User: How does this nanobody sit on its target, 2-C-methyl-D-erythritol 2,4-cyclodiphosphate synthase from Verrucomicrobiota?

Target: MNQPQPAFRVGLGYDIHPLVAGRPCILGGVNIPSDVGPDGHSDADVVLHAVADAILGAAGLRDIGHYFPNTDTAIKGLDSAVIVKKAVAEAKSAGGWFVGNVDIVIIGERPKVMAHVEAMKVNVAGIIGISPSQVGIKATTNEGMDSIGQGKALAAQAICLVFKGM

Starting nanobody: QVQLVESGGGMVQPGGSLRLSCAASGFTVSSYIMSWVRRAPGKGPEWVSDILPGGGDTYYADSVKGRFTISRDNAKNTLYLQMNSLKPEDTALYYCVKYDVQGFPPTNSWGQGTQVTVSS

Computed backbone of the complex, before any changes:
Amino acid sequence: MNQPQPAFRVGLGYDIHPLVAGRPCILGGVNIPSDVGPDGHSDADVVLHAVADAILGAAGLRDIGHYFPNTDTAIKGLDSAVIVKKAVAEAKSAGGWFVGNVDIVIIGERPKVMAHVEAMKVNVAGIIGISPSQVGIKATTNEGMDSIGQGKALAAQAICLVFKGM
Amino acid sequence: QVQLVESGGGMVQPGGSLRLSCAASGFTVSSYIMSWVRRAPGKGPEWVSDILPGGGDTYYADSVKGRFTISRDNAKNTLYLQMNSLKPEDTALYYCVKYDVQGFPPTNSWGQGTQVTVSS
């Protein structure tokens, strides 16, 4: 019996946004109560943006800026779940790549996110089509260093494993 | 034993419609990512659509968005692809595929395929 051997790839994504007063803080698709939030043309969800770039990178594709240029006024206020869904579809179309797991670190001094991690895992997993157990999310500070450590920015990194499903 | 049996293919004129079915046995379709994949003559496999486990969110390749609809009937353990506004470039052998992404290594299971031919 001949079974195909799965091919695997990994990809890395990173996103950072300045924090401004009065903006909602939406991370992993979850609204987190906060007096500051990431600034950007979309909903500025650094977690979903990093995830999308990790998926695209694992598939050997261009970054989210290629698919959603910041010069396009139509992306104003865009729900970042749309960006992740595009990345998932592009990976499948380009090479039959399906997401296996995702691991995420949120980097910032504020807001505190740990009470919201399980909701973020459920939401990220639902957008991609994997189980919440295949999504890891953790948070760390920058130990007071640089703009992130001064509470001026919030960043996320994501790594994604994809496997060949075709 | 996992079995996937596609049916509903045939010849149709451009602009026509077909509904493909995939009868599944040996597993519950709502518990896995279920996909349609097609292979046009002389080409490699092309992903068409997914339906996700649980809530049943759907995804489509750009080439079929707005024209094709994936669905499932959990009581009949059957996957469907409604294909409308068919074009000659939709001509292909259409496969039903089950993806098991929680095992290691990840695995997939394919049906034998059903032929769709769109021509004048």

Reply: Every structure here is computed, and every verdict on binding comes from a prediction of the interface, not a measurement. Numbering is sequential along each chain.

The nanobody's CDR2 lies against the target's helical K85, V88 and K92 and reaches G129. CDR3 covers target F8, F98, F163 and G165. Framework residues V37, P45 and W47 surround the target's terminal M166, while framework D62 pairs with target K86.

User: What does Y99I do in CDR3?

Reply: Binder Y99 rests on target F98 and G165 and hydrogen-bonds to the G165 backbone. The replacement is predicted to be strongly deleterious. No reliable pose emerges, perhaps because isoleucine has neither the ring nor the hydroxyl.

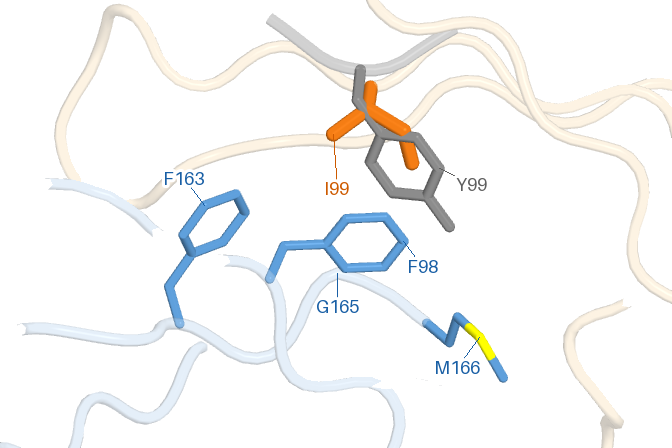
Y99I near target F98 and G165, with the old side chain gray, the new one orange and target residues blue. In every panel, a dashed line is a polar contact in that particular model; the text goes by what most predictions agree on, which may be fewer bonds.

User: And D50Y in CDR2?

Reply: Binder D50 lies against target K92 and forms a salt bridge with it. Predicted binding is much weaker with tyrosine. The model cannot place this design confidently, plausibly because a bulky neutral ring replaces the lysine's charge partner.

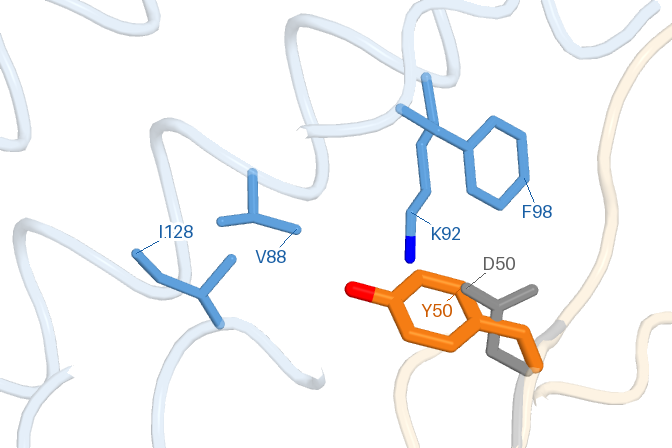
D50Y laid onto the earlier pose, near target V88 and K92.

User: What about P106E in CDR3?

Reply: Binder P106 touches target F8 and F163. This design scores far below the start. Its placement is uncertain, but a carboxylate probably suits these phenylalanines poorly, and the loop may need proline's rigidity.

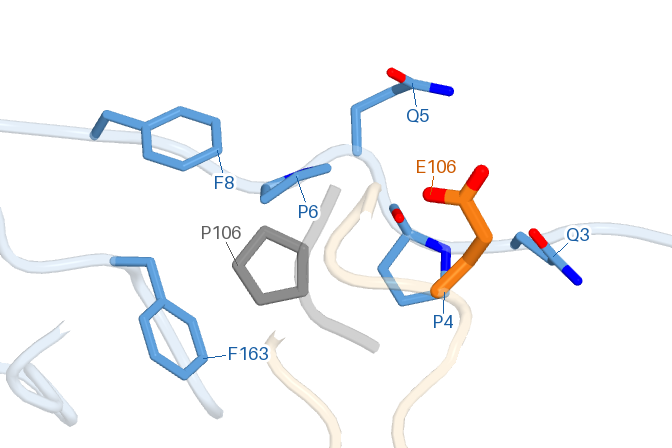
P106E laid onto the earlier pose, near target F8 and F163.

User: How does Y99W fare?

Reply: It enlarges the ring that meets target F98 and G165. By the model, it is much less likely to bind and has no dependable pose. Aromaticity alone seems insufficient, so tyrosine's shape and hydroxyl may both matter.

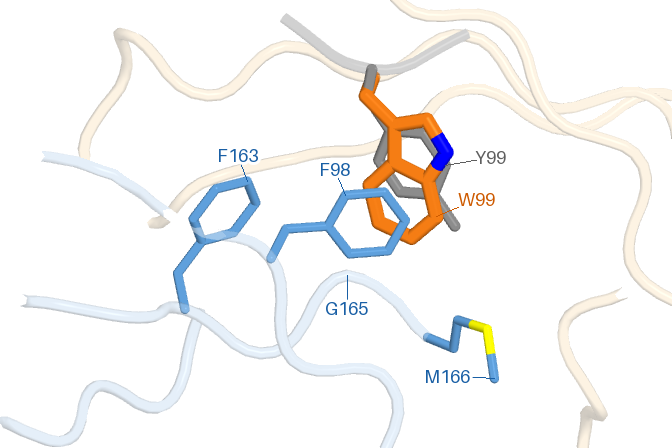
Y99W laid onto the earlier pose, near target F98 and G165.

User: What happens with N108S?

Reply: N108, in CDR3, hydrogen-bonds to the backbone of target G165. Serine is predicted to be beneficial, so this design becomes the parent sequence, on which replacements are now made. S108 has no lasting target contact, so the contacts do not explain the gain.

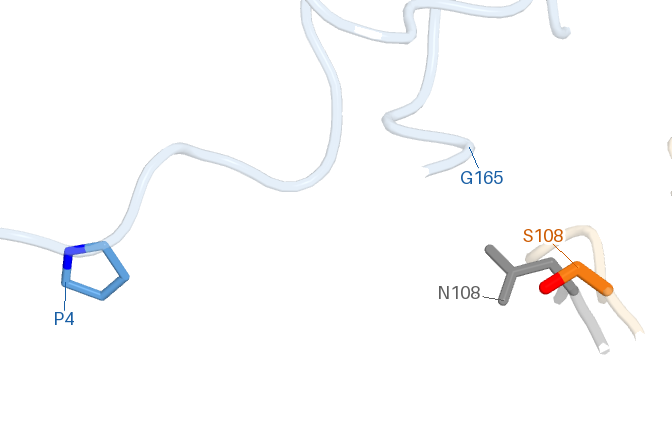
N108S with target P4 and G165.

User: And V101I?

Reply: In the parent sequence, CDR3's V101 touches target F163, and its backbone hydrogen-bonds to target Q134. Isoleucine scores far below valine. The model settles on no clear pose, which suggests there is little room for even one extra carbon.

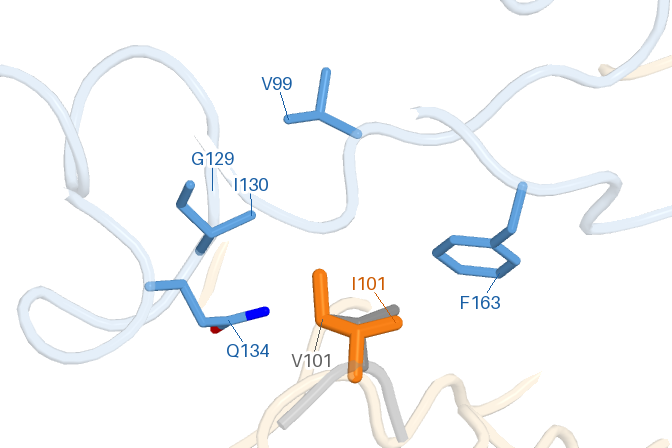
V101I among target I130, Q134 and F163.

User: What about Q102W next door?

Reply: Binder Q102 leans on S131 in a target loop. The replacement makes predicted binding much weaker. No trustworthy pose results, and the large indole may be hard to fit against this polar patch.

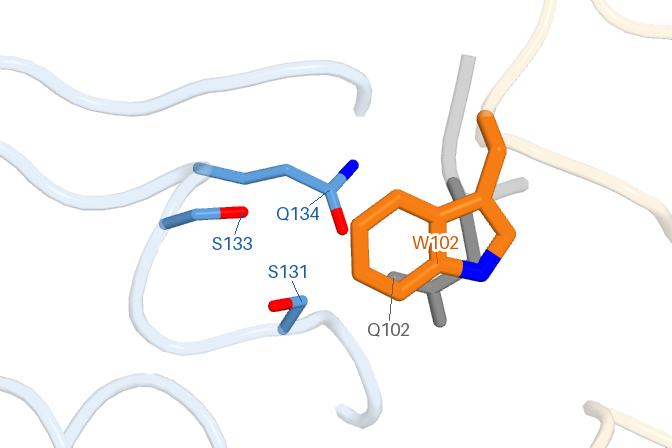
Q102W beside target S131, S133 and Q134.

User: What does P106R do?

Reply: In this parent sequence, P106 sits against target F163. Arginine is predicted to be highly deleterious, leaving the pose unresolved. Since both charges fare badly, the likely need is for proline's compact, nonpolar ring or its constraint on the loop.

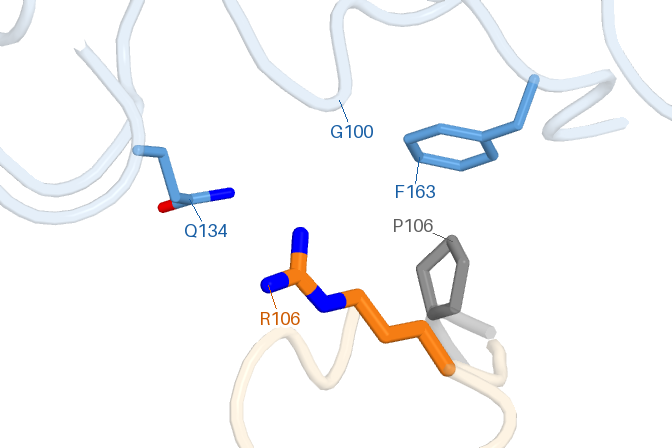
P106R laid onto the earlier pose, near target Q134 and F163.

User: How about Y59M in CDR2?

Reply: Binder Y59 lies on target K85 and V88 and hydrogen-bonds to the backbone of target I127. Predicted binding is much stronger, and Y59M joins N108S in the parent sequence. M59 keeps the K85 and V88 contacts without the hydrogen bond, while binder V101 gains a contact with target I130. A slim, flexible side chain may fit the helix better and let CDR3 settle closer.

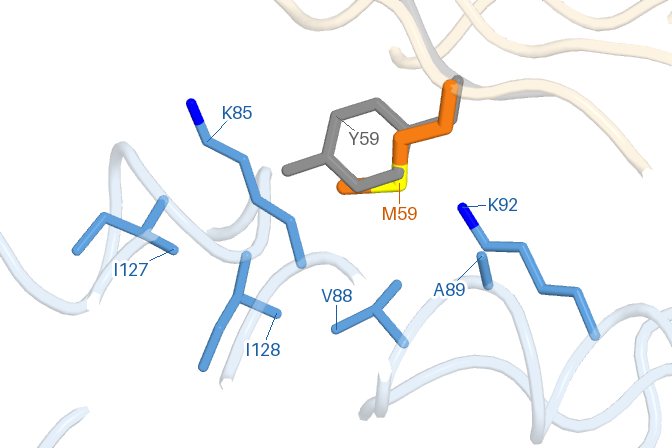
Y59M near target K85, V88 and I127.

User: And D57E?

Reply: D57, in CDR2, forms a salt bridge with target K85. The design scores below the parent sequence. E57 keeps the bridge, so the contacts leave the drop unexplained, though a longer side chain may cost more to hold still.

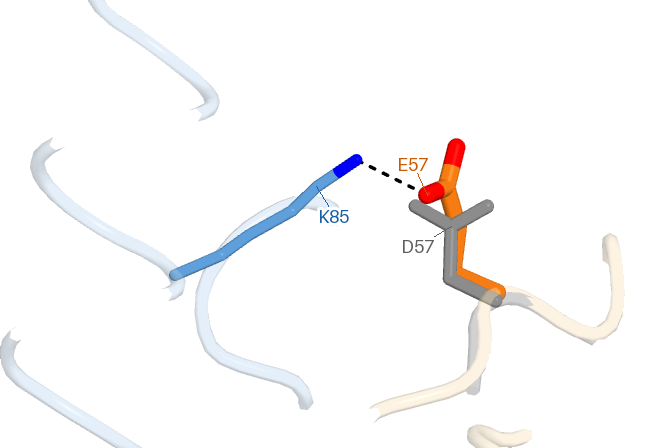
D57E beside target K85.

User: What happens with Y99R?

Reply: This removes the ring on target F98 and G165, along with the hydroxyl. The design is far less likely to bind, by the model. R99 still touches F98 and hydrogen-bonds to the G165 backbone, but no longer nestles against G165. Binder V101 also loses target I130, and framework W110 loses target M166. Apparently the hydrogen bond cannot make up for tyrosine's fit.

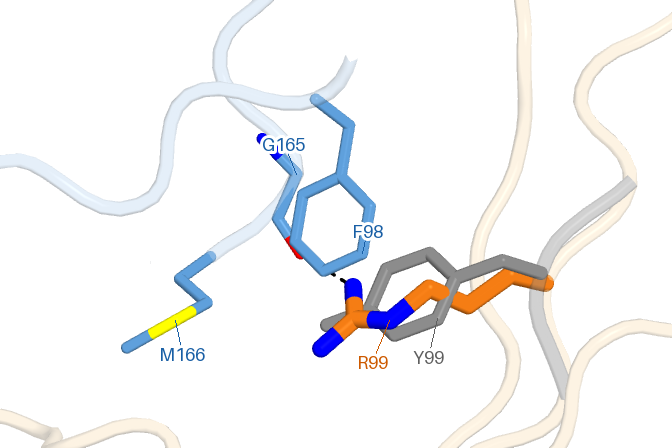
Y99R with target F98, G165 and M166.

User: How does L52Q fare?

Reply: L52, in CDR2, covers target G129. Glutamine gives weaker predicted binding. Q52 still reaches G129, but binder V101 loses its contact with target I130. A nonpolar side chain probably seats better against this loop than an amide does.

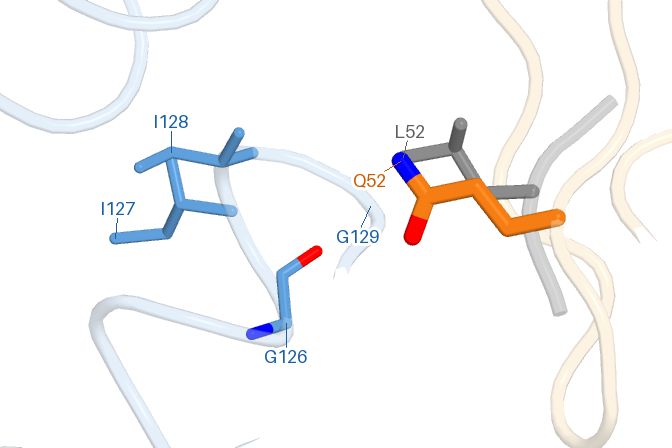
L52Q beside target G126 through G129.

User: What about Q102N?

Reply: It shortens the side chain resting on target S131. The replacement is predicted to be neutral, and the parent sequence keeps Q102. N102 only grazes target S131 and Q134, suggesting that close side-chain packing here contributes little.

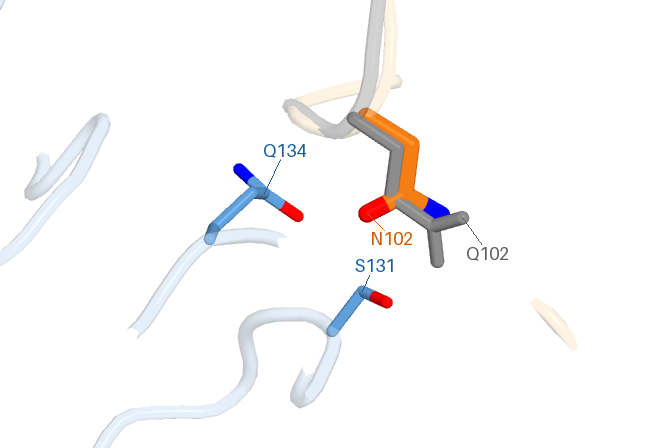
Q102N near target S131 and Q134.

User: And Y99K?

Reply: Lysine replaces the tyrosine lying on target F98 and bonded to target G165. It scores far below the parent sequence and cannot be placed reliably. A flexible, charged chain is presumably a poor substitute for the flat ring.

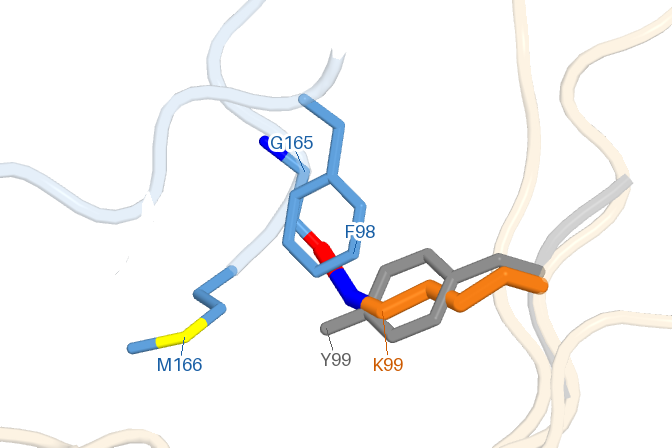
Y99K with target F98, G165 and M166.

User: What does M59W do?

Reply: Binder M59 contacts K85 and V88 on the target helix. With tryptophan, predicted binding is much weaker, and no convincing pose appears. Methionine beats both aromatic residues here, which suggests the site disfavors rigid bulk.

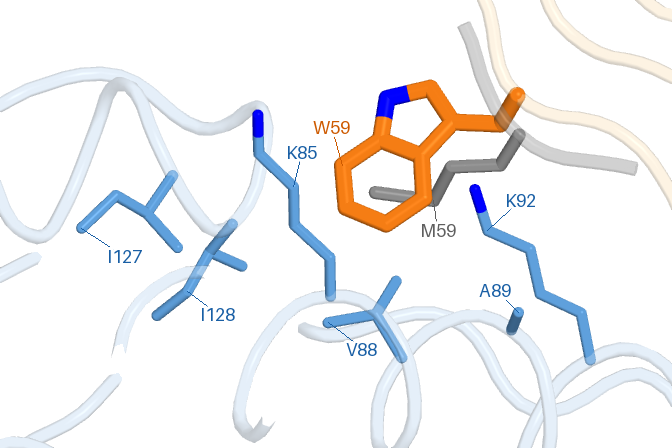
M59W near target K85, V88 and I127.

User: How about Q102P?

Reply: Binder Q102 touches target S131 and directly follows V101 in the loop. Proline is predicted to be strongly deleterious. P102 merely brushes target Q134, and V101 loses both its contact with target I130 and its backbone hydrogen bond to Q134. As asparagine is tolerated with little contact, the likely cause is a distorted backbone.

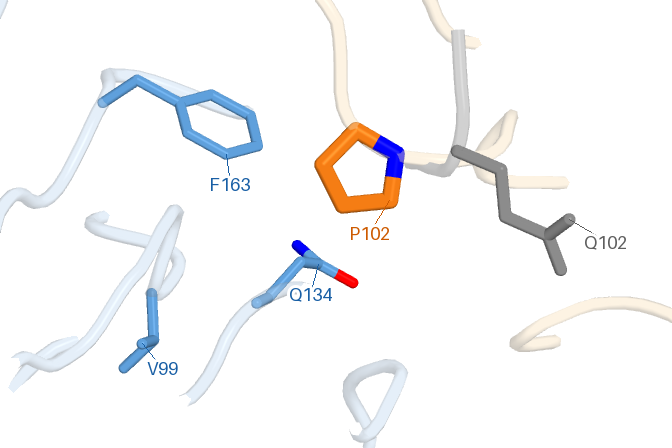
Q102P near target Q134 and F163, with the old binder laid onto the new pose.

User: And Y99L?

Reply: Leucine takes the place of the tyrosine that spans target F98 and G165. The design scores far below the parent sequence. L99 keeps F98 but loses the packing and hydrogen bond at G165, and a new contact between binder W47 and target S93 does not make up the difference. Hydrophobicity alone seems inadequate here.

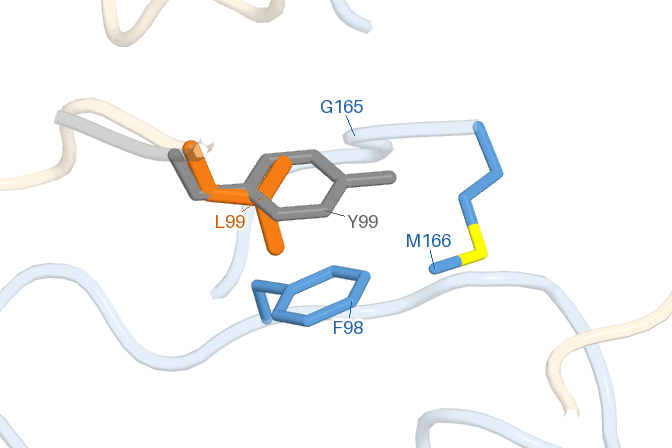
Y99L with target F98, G165 and M166.

User: Which design is best overall?

Reply: Y59M/N108S, whose predicted binding is much stronger than the start's. Its interface is modelled with moderate confidence.

Final sequence: QVQLVESGGGMVQPGGSLRLSCAASGFTVSSYIMSWVRRAPGKGPEWVSDILPGGGDTMYADSVKGRFTISRDNAKNTLYLQMNSLKPEDTALYYCVKYDVQGFPPTSSWGQGTQVTVSS

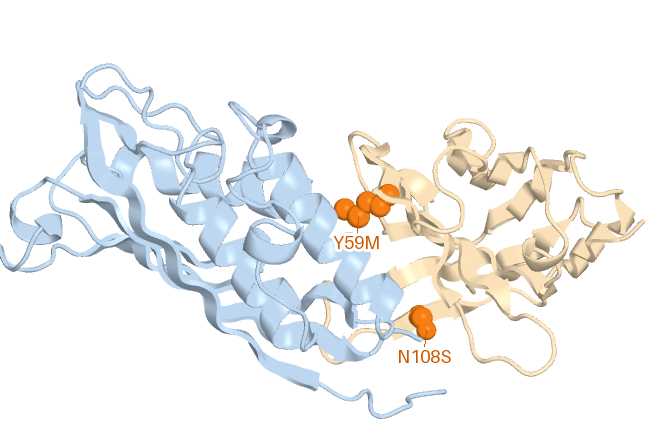
The whole final complex, with the target pale blue, the binder pale orange, and Y59M/N108S as orange spheres.

User: What does this target want from a binder?

Reply: In CDR3, the predictions favor tyrosine at 99, where it both packs against target F98 and G165 and bonds to the G165 backbone. Isoleucine, leucine, tryptophan, arginine and lysine all fall far short. They also favor a compact V101 against target I130 and F163, with its backbone reaching target Q134, and P106 on F163. Binder position 102 accepts glutamine or asparagine, and 108 prefers serine to asparagine.

In CDR2, they favor aspartates at 50 and 57 opposite target K92 and K85, nonpolar L52 over target G129, and flexible M59 on the helix. Framework V37, P45, W47 and W110 enclose target M166, though no replacement tests them.

The model argues against extra bulk at binder positions 50, 59, 101 and 102, charge at 99 or 106, and proline at 102. Not every hydrogen bond needs preserving, since both replacements predicted to be beneficial give one up.